The target was a bacterial site-specific DNA-methyltransferase that acts on adenine, possibly represented here by a single domain. Enzymes of this class transfer a methyl group to adenine bases in DNA.

Target sequence: MDIDYKLDEPWAILSAIEQSIKQKIESVGTPLKDWDIRINYGIKTGLNEAFIISKEKRDELVKADPKSDEIIRPILRGKDIKRYEYDFQNIYLINTHNGYVDENGNAVSPINIDDYPAVKEWLDSEEWNKNPKKGNSFKRLSERTDQGVTPYNLRSLAYMDDFLKRKIVFSRISGTEPKFSLDTENHFTNDTGYIISGEHLDYLLDMLVSDIIWFAFKTYYMGGGIDKEFKVNNLLNLPVPLPSTDAIKLTDEEMKFIAENIE

The binder was a minibinder of 89 residues, whose first two helices supplied most of its contacts.

Starting binder sequence: LRNLSPKERREREANIKEHEIIDEQYSVLMEYLEENGINDLDDEEEASIVFDFFFAFKDYALAQGVEITDVSVDEALEMFVEFLEEYFA

In silico complex, binder last:
């Protein structure tokens, strides 16, 4: 009998219990792409060794020139992000941003590096003249493509303000557990860390790490499980109940099935 | 769930399409890297190189007057293949 698949879908074999769970989740949930949220990737520097610095280097720059503290910000990597927590490694971004328009419509000018002489001296060091490996993006500061109005400036980002707010942070590399957490301390993320900004973040975090929603994501939306990086578009298609809707009602058998198959 | 203004809807649609482009280019990029002797990447290196090529591609398209979110995902992916052919030529 050919009841194992739907028209216009890839051949997928779901058991009756898996189809029942899927139907119930999809009947209650709203896809994240329809939520009042934004999902964005983190900062791409083009030369991490220059722009992502240790605490010791940060302290040195701030001691040499206290204005350095205005543009040096804590940063998380994707691998630092865990379920409900993150393990800050005392690493910092030199945020020589390229200007942006804030959410009030006010223009924020690009950082002028001449206002930050200690940071400028660091970025001018000969260390950044190493020859890149073939196929690698490591280049001298002035030769990298990921720059702004000067080689000292980072690439423009329209969502720069979103790093300065409460947000969910998550890793591109998911593994076997939901690595989502709430940042209330204004960390930046690098290009292996994503952010979710918008409404209902505490509720959404609880849903994303819940057994029911995480099982649904892994089973129906993650796209086969061979890649260790999950696709953000798959996350955007994930139906999650809005706070105003009734909870997903599953049978005891369905809940047991999820518990046995989530790991 | 609130009603979005036309501007907000366009921005949301562009954000969704950008993620779709990033996701679709991944396997194509991995094939080109392997064919050109770039393999043995750990998970962090692989994630980083995906974004290296994505931003280089955005710059390539912009130099031709194309904002990649203004075209279809299929058109963006065709341009990405052209970009990779030039890059590895």
């Amino acid at each position: 009998m050919d009841i194992d698949y739907k028209l216009d879908e890839p051949w997928a074999i779901l058991s009756a219990i898996e189809q029942s769970i899927k139907q119930k989740i999809e009947s209650v949930g709203t896809p994240l792409k329809d939520w009042d949220i934004r999902i964005n990737y983190g900062i791409k520097t083009g030369l991490n060794e220059a722009f992502i610095i240790s605490k010791e280097k940060r302290d040195e720059l701030v001691k040499a020139d206290p204005k350095s503290d205005e543009i040096i910000r804590p940063i998380l990597r994707g691998k630092d992000i865990k379920r409900y927590e993150y393990d800050f490694q005392n690493i910092y971004l030199i945020n020589t941003h390229n200007g942006y328009v804030d959410e009030n419509g006010n223009a924020v000018s690009p950082i002028n590096i001449d206002d930050y002489p200690a940071v400028k001296e660091w970025l001018d060091s000969e260390e950044w003249n190493k020859n890149p490996k073939k196929g690698n993006s490591f280049k001298r500061l002035s030769e990298r493509t990921d720059q702004g109005v000067t080689p000292y400036n980072l690439r423009s980002l329209a969502y720069m303000d979103d790093f300065l707010k409460r947000k969910i942070v998550f890793s591109r590399i998911s593994g076997t557990e939901p690595k989502f957490s709430l940042d209330t301390e204004n960390h930046f993320t690098n290009d292996t860390g994503y952010i979710i900004s918008g409404e209902h973040l505490d509720y959404l975090l609880d849903m994303l790490v819940s057994d029911i929603i995480w099982f649904a994501f892994k089973t129906y939306y993650m796209g086969g499980g061979i890649d260790k990086e999950f696709k953000v578009n798959n996350l955007l298609n994930l139906p999650v109940p809005l706070p105003s809707t009734d909870a997903i009602k599953l049978t005891d058998e369905e809940m047991k099935f999820i518990a046995e198959n989530i790991e | 769930l609130r009603n979005l203004s036309p501007k907000e809807r366009r921005e949301r649609e562009a954000n969704i399409k950008e993620h779709e482009i990033i996701d679709e280019q991944y396997s194509v990029l991995m094939e080109y890297l392997e064919e050109n002797g770039i393999n043995d990447l750990d998970d962090e290196e692989e994630a980083s190189i995906v974004f290296d090529f994505f931003f280089a591609f955005k710059d390539y398209a912009l130099a031709q007057g194309v904002e990649i979110t203004d075209v279809s995902v299929d058109e963006a992916l065709e341009m990405f293949v052209e970009f990779l052919e030039e890059y590895f030529a």

The site on the target combined a strand running from Ile37 to Tyr41, a neighboring strand residue, Tyr194, and surrounding helices and loops. Its surface was mixed. Ile173, Val232 and Leu236 offered nonpolar patches, Tyr41 and Tyr194 offered aromatic rings, and Lys44, Lys79, Arg155, Arg172 and Lys231 carried positive charge. Acidic residues, among them Asp36, Asp146 and Asp191, lay between them.

In the starting model, binder helix 1 ran along the strand, with Asn15 and His19 hydrogen-bonded to the backbone of target Ile39. Binder helix 2 placed Phe51 and Phe55 against target Tyr41 and Lys44, while binder Glu44 and Asp59 formed salt bridges with target Lys79 and Arg155.

Both the structures and the effects on binding are computed estimates, and no experiment has tested them. Whether any of these designs truly binds is unknown. Each candidate below was compared with the template, meaning the best design up to that point.

**Met30Tyr and Ser48Glu**

The first candidate carried two substitutions. Binder Met30, in helix 1, had no steady contact with the target. Binder Ser48, in helix 2, only grazed target Asp191.

Binding by the Met30Tyr/Ser48Glu variant was predicted to surpass that of the starting design, and this candidate became the template. Tyr30 still made no steady contact. Glu48 formed a salt bridge with target Lys44 and a hydrogen bond to target Asn48, although it also sat near the like charge of Asp191. Binder Glu20 now rested against target Asn233. The new salt bridge was a plausible source of the gain, but the two substitutions were not separated.

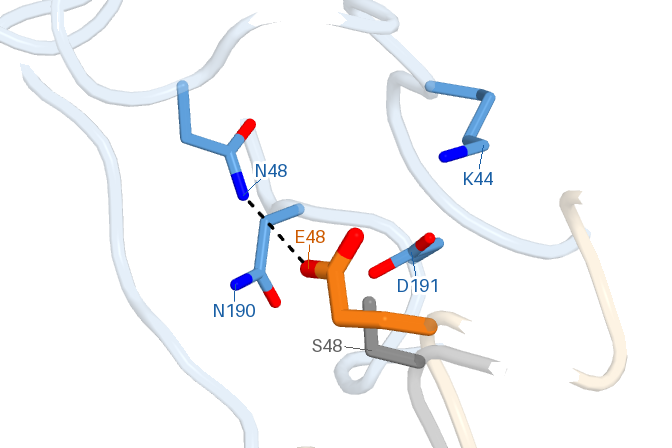
Close-up of Ser48Glu, with the old side chain in gray, the new one in orange, and target residues Lys44, Asn48, Asn190 and Asp191 in blue. The close-ups each come from a single predicted structure, whose polar contacts are dashed; only those that persist from model to model count as bonds in the text.

**Glu20His**

The next substitution replaced binder Glu20, in helix 1, which lay against target Asn233.

Modeling suggested that, upon Glu20His, the binder gained affinity for the target, and the template was updated. His20 kept the contact with Asn233, so the change at the position itself explained little. Elsewhere, binder Tyr26 gained a hydrogen bond to target Glu229, which may have contributed.

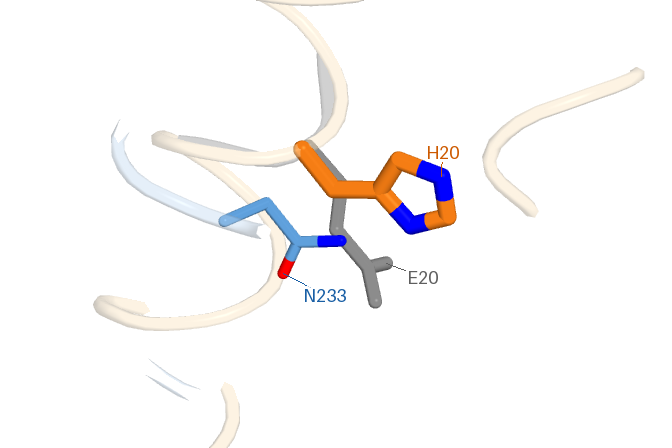
Close-up of Glu20His beside target residue Asn233.

**Ala47Leu**

Binder Ala47, in helix 2, touched target Thr192 with its small side chain. The candidate placed leucine there.

The binder was altered by Ala47Leu, and its predicted grip on the target was thereby tightened. This candidate became the template. Leu47 reached target Arg172 and Ile173 as well as Thr192. Nearby, binder Glu44 gained a hydrogen bond to the backbone of target Lys79 and contact with Ile173, and binder Glu48 came to rest on Thr192. The likely reason was the larger nonpolar side chain, which covered more of the target surface.

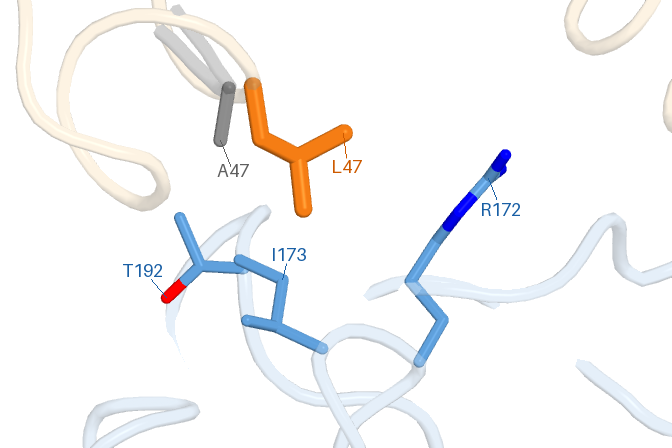
Close-up of Ala47Leu with target residues Arg172, Ile173 and Thr192.

**Asp43Asn**

Binder Asp43, near the start of helix 2, lay against target Ile173. The substitution to asparagine removed its negative charge while nearly preserving its size.

After Asp43Asn, the binder was predicted to hold on to the target about as tightly as the template did, so the template stayed in place. Asn43 kept the contact with Ile173 and added one with target Lys228. The charge had not been engaged in a salt bridge in the template, which may be why its loss mattered little.

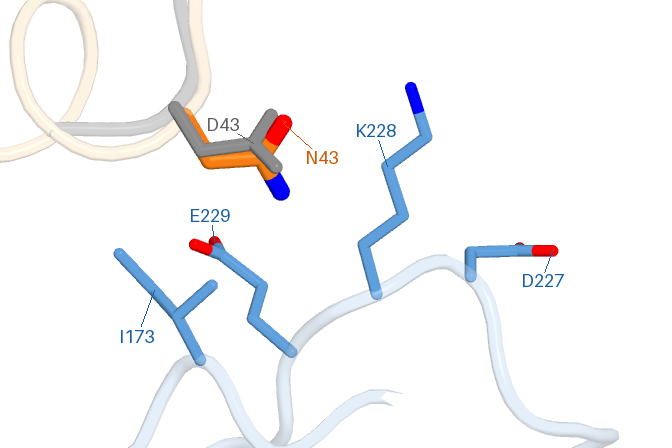
Close-up of Asp43Asn with target residues Ile173, Asp227, Lys228 and Glu229.

**Phe51Tyr**

Binder Phe51, in helix 2, packed against target Tyr41 and Asp191. Tyrosine keeps the aromatic ring and adds a hydroxyl group.

Binding by the Phe51Tyr variant was predicted to trail that of the template, which was retained. Tyr51 preserved both contacts and gained a hydrogen bond to target Tyr194. However, binder His19 lost its contact with target Ile39, and binder Leu47 lost its contact with Ile173. The added polar bond probably did not repay the nonpolar packing lost around it.

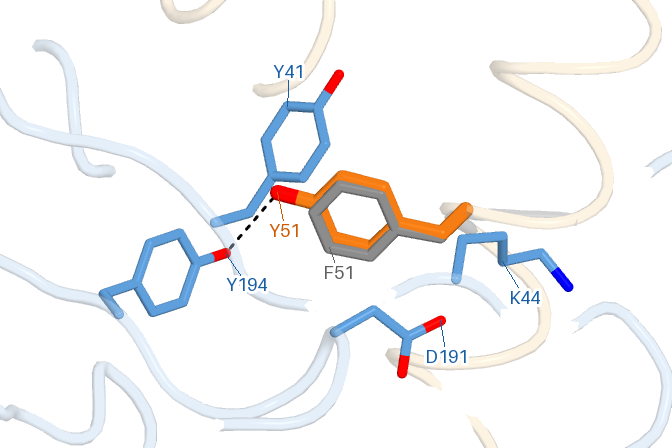
Close-up of Phe51Tyr with target residues Tyr41, Lys44, Asp191 and Tyr194.

**Arg12Lys and Phe51Leu**

This candidate joined two substitutions. Binder Arg12, in helix 1, hydrogen-bonded to the backbone of target Lys33 and Trp35. Binder Phe51 again began in contact with target Tyr41 and Asp191.

Modeling suggested that, upon Arg12Lys and Phe51Leu, the binder lost affinity for the target, and the template did not change. Lys12 kept both backbone hydrogen bonds. Leu51 still met Tyr41 and Asp191 and also touched Lys44. Farther away, binder Glu18 lost contact with Tyr41, binder Asp23 lost its salt bridge with target Arg172, and binder Glu44 moved off Ile173. Loss of the aromatic ring at position 51 may have contributed, but the pair could not be separated.

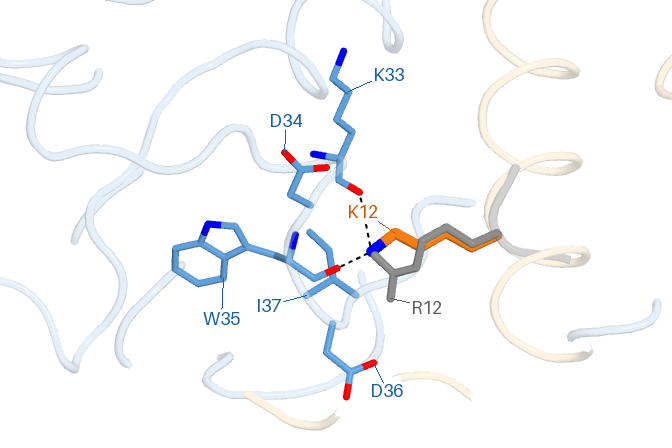
Close-up of Arg12Lys with target residues Lys33, Asp34, Trp35, Asp36 and Ile37.

**Glu24Arg and Glu44Arg**

Two acidic binder residues were changed to arginine. Glu24, in helix 1, formed a salt bridge with target Lys231. Glu44, in helix 2, packed among target Gly78, Lys79, Ile173 and Thr192, with hydrogen bonds to Thr192 and to the backbone of Lys79.

The binder was altered by Glu24Arg and Glu44Arg, and its predicted grip on the target was thereby greatly loosened. The template was kept. Arg24 made no steady contact, and Arg44 retained only Lys79 and Ile173. Binder Leu47 also lost Arg172 and Ile173, and His19 lost Ile39. The likely problem was positive charge placed opposite target lysines, though the pair did not show how much each position contributed.

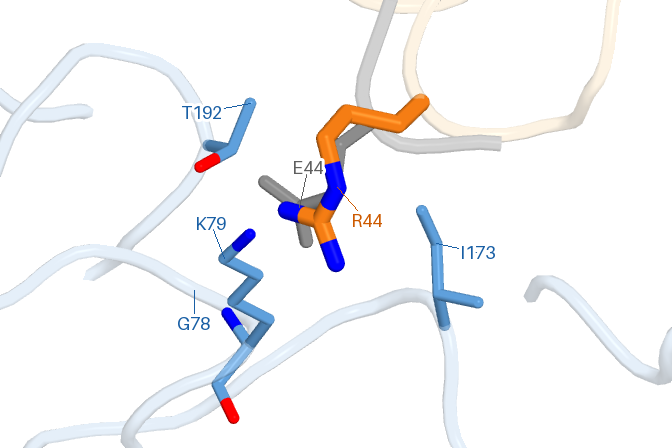
Close-up of Glu44Arg with target residues Gly78, Lys79, Ile173 and Thr192.

**Leu1Thr**

Binder Leu1, in the loop at the chain's beginning, made only marginal contact with target Asp34. The candidate carried the smaller, more polar threonine.

After Leu1Thr, the binder was predicted to hold on to the target about as tightly as the template did, and the template remained. Thr1 lay against target Trp35 and Leu242. These contacts at the end of the chain apparently added little, just as the original one had.

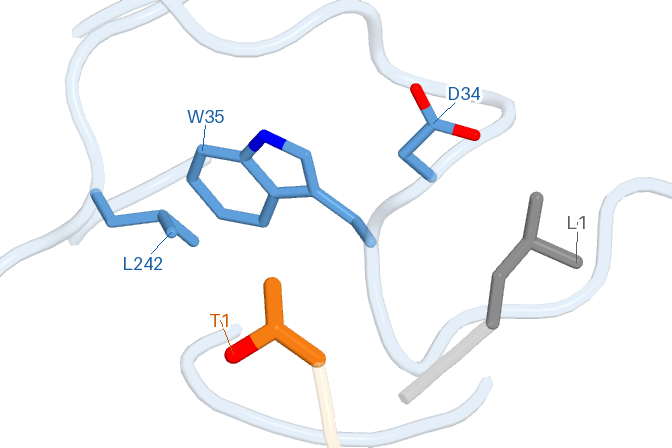
Close-up of Leu1Thr, with the old binder laid onto the new pose and target residues Asp34, Trp35 and Leu242 shown.

**Glu24Lys and Leu47Phe**

Here binder Glu24, the salt-bridge partner of target Lys231, became lysine. Binder Leu47, in contact with target Arg172, Ile173 and Thr192, became phenylalanine.

Binding by the Glu24Lys/Leu47Phe variant was predicted to trail that of the template by a wide margin, so the template stood. Lys24 made no steady contact, whereas Phe47 kept all three of its predecessor's. Binder Glu44 gained a salt bridge with Lys79 but lost its hydrogen bond to that residue's backbone, and binder Asp23 lost its salt bridge with Arg172. Losing the charge pairing at Lys231 was one likely cause. Any separate effect of Phe47 remained unknown.

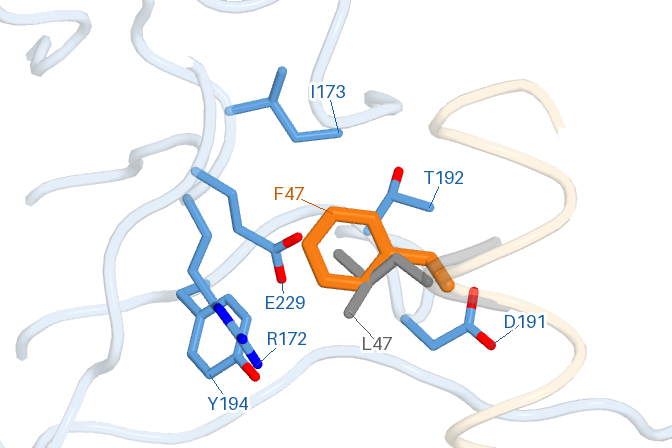
Close-up of Leu47Phe with target residues Arg172, Ile173, Asp191, Thr192, Tyr194 and Glu229.

**His19Tyr**

Binder His19, in helix 1, hydrogen-bonded to the backbone of target Ile39 and packed against Ile39, Tyr194, Val232 and Leu236. The substitution introduced a larger aromatic side chain.

Modeling suggested that, upon His19Tyr, the binder lost much of its affinity for the target, and the template was unchanged. Tyr19 gained contacts with target Asn40 and Tyr41, including hydrogen bonds to their backbones, but no longer touched Leu236. Binder Ile16 also lost Leu236, Asp23 lost a hydrogen bond to the backbone of Val232, and Leu47 lost Ile173. The bulkier ring may have disturbed its neighbors. More contacts at one residue did not amount to a better interface.

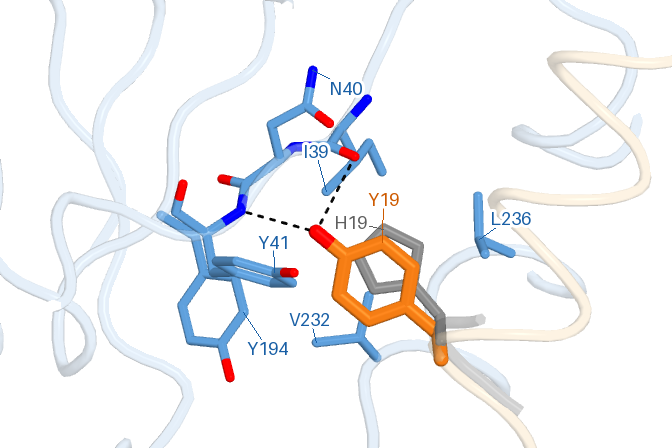
Close-up of His19Tyr with target residues Ile39, Asn40, Tyr41, Tyr194, Val232 and Leu236.

**Glu45Gln**

Binder Glu45, in helix 2, came only marginally near target Lys134. Glutamine removed its charge at similar size.

The binder was altered by Glu45Gln, and its predicted grip on the target was thereby kept much as it was. The template carried on. Gln45 made no steady contact, while binder Asp43 gained one with Lys228. A side chain so slightly engaged probably had little to lose.

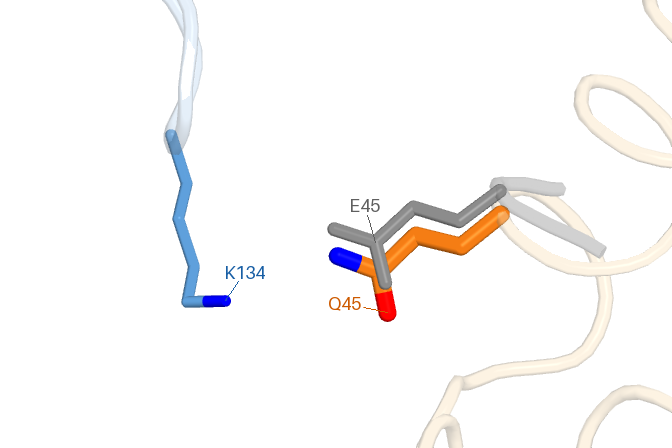
Close-up of Glu45Gln with target residue Lys134.

**Glu44Arg**

This candidate carried the arginine at binder position 44 alone, replacing the glutamate that packed among Gly78, Lys79, Ile173 and Thr192 of the target.

After Glu44Arg, the binder was predicted to hold on to the target more loosely than the template did, and the template was kept. Arg44 lost the old packing and hydrogen bonds and sat near the like charge of Lys79, a probable source of the loss. The decline was smaller than for Glu24Arg and Glu44Arg together, which suggested that the change at position 24 had added to the damage.

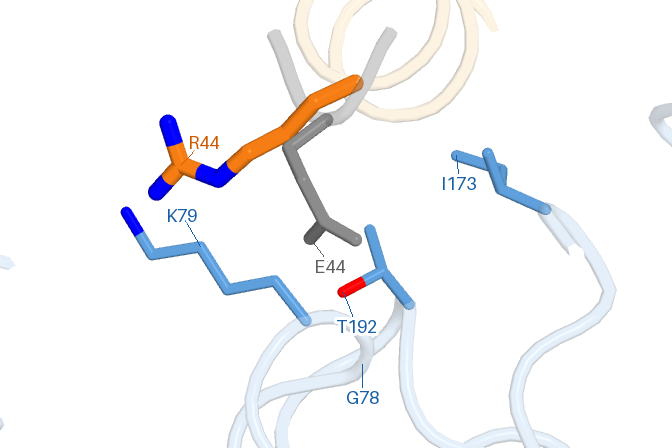
Close-up of Glu44Arg, as a single substitution, with target residues Gly78, Lys79, Ile173 and Thr192.

**Glu44Pro**

The same binder glutamate, with the same packing and hydrogen bonds, was now replaced by proline.

Binding by the Glu44Pro variant was predicted to fall far behind that of the template, which was retained. Pro44 made no steady contact, and binder Asp43 and Leu47 both lost Ile173. Proline cannot make the glutamate's hydrogen bonds and generally fits poorly within a helix, so both effects may have played a part.

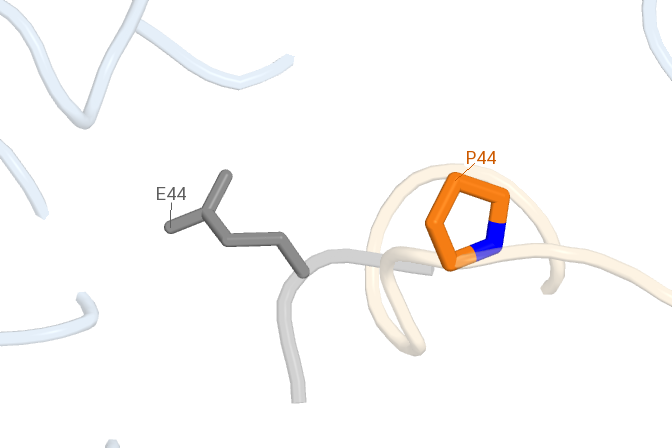
Close-up of Glu44Pro, with the old binder laid onto the new pose and no target residue near enough to be drawn.

**Phe51Tyr and Phe55Leu**

Both helix 2 phenylalanines were changed. Phe51 packed against target Tyr41 and Asp191, and Phe55 against Tyr41, Lys44 and Arg155.

Modeling suggested that, upon Phe51Tyr and Phe55Leu, the binder lost a great deal of affinity for the target. The template did not change. Tyr51 now met only Lys44, and Leu55 just grazed target Thr145 and Asp146. Phe51Tyr alone had produced a smaller loss, so giving up the ring at position 55 probably made matters worse.

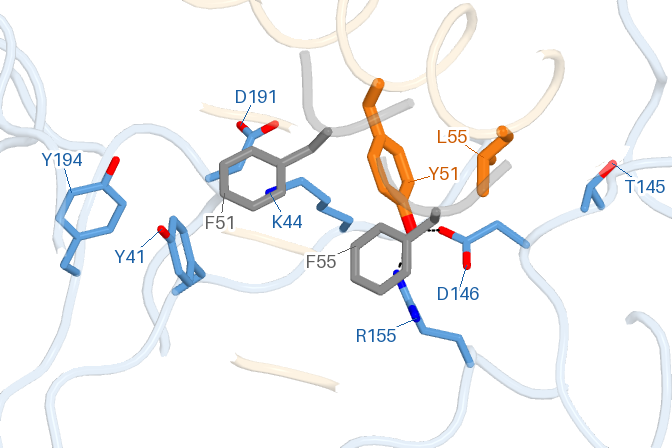
Close-up of Phe51Tyr and Phe55Leu with target residues Tyr41, Lys44, Thr145, Asp146, Arg155, Asp191 and Tyr194.

**Phe55Arg**

Binder Phe55, in contact with target Tyr41, Lys44 and Arg155, was replaced by arginine, exchanging an aromatic ring for a positive charge.

The binder was altered by Phe55Arg, and its predicted grip on the target was thereby severely loosened. The template stayed. Arg55 still touched Lys44 and Arg155 but lost Tyr41, and binder Glu18 lost its hydrogen bond and packing with that tyrosine. Binder Arg12 gained a salt bridge with target Asp36, evidently without compensating. Positive charge beside Arg155 was a likely cause.

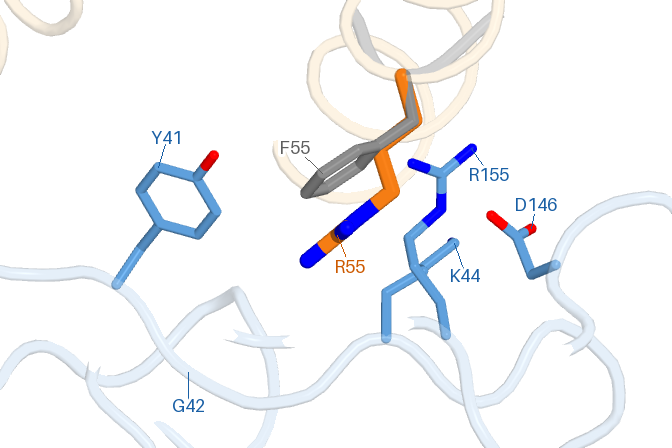
Close-up of Phe55Arg with target residues Tyr41, Gly42, Lys44, Asp146 and Arg155.

**Glu48Lys**

Binder Glu48, in helix 2, rested on target Thr192 and lay near the like charge of Asp191. Lysine reversed its charge.

After Glu48Lys, the binder was predicted to hold on to the target more loosely than the template did, so the template was not replaced. Lys48 kept the contact with Thr192 and removed the like-charge approach to Asp191, which might have been expected to help. The contacts therefore did not explain the loss.

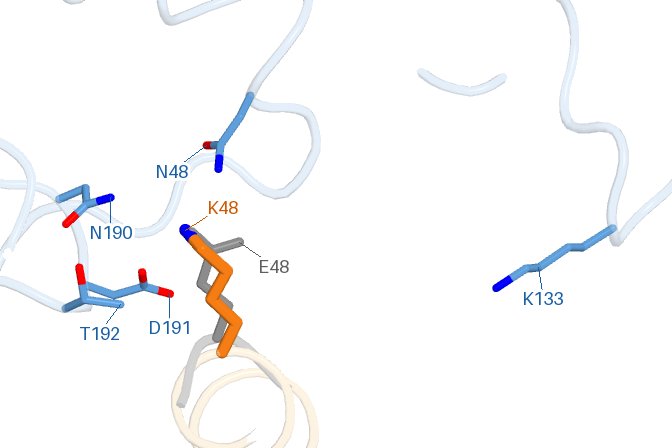
Close-up of Glu48Lys with target residues Asn48, Lys133, Asn190, Asp191 and Thr192.

**The overall best design**

The best design was the candidate that introduced Ala47Leu. It combined Met30Tyr, Ser48Glu, Glu20His and Ala47Leu, and was predicted to bind far better than the starting design.

Final binder sequence: LRNLSPKERREREANIKEHHIIDEQYSVLYEYLEENGINDLDDEEELEIVFDFFFAFKDYALAQGVEITDVSVDEALEMFVEFLEEYFA

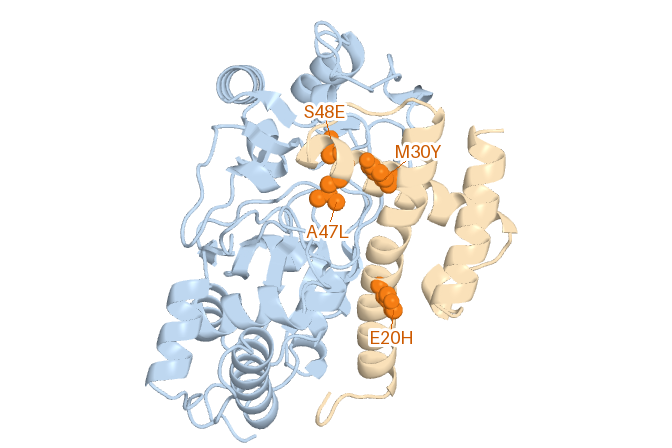
The whole final complex, with the target in pale blue, the binder in pale orange, and the side chains that differ from the start shown as orange spheres.

**What this target wants from a binder**

The predictions favored aromatic side chains at binder positions 51 and 55, against target Tyr41 and its surroundings. Phenylalanine served better than tyrosine at 51, and arginine at 55 was especially unfavorable. Leucine at either position was tried only alongside another change.

At position 47, leucine was favored over alanine beside Ile173 and Thr192, while phenylalanine was never judged alone. At position 19, histidine suited the strand edge far better than tyrosine.

Glutamate was favored at position 44, near Lys79, where both arginine and proline did worse. Glutamate at position 24, facing Lys231, also appeared valuable, though its replacements always came with a second change. At position 48, glutamate was favored over lysine for reasons the contacts left unclear. At position 20, histidine was preferred to glutamate.

Positions 1, 43 and 45 tolerated the substitutions tried. The main things to avoid were positive charge facing the target's lysines and arginines, proline within helix 2, and added bulk or polarity that cost neighboring residues their packing.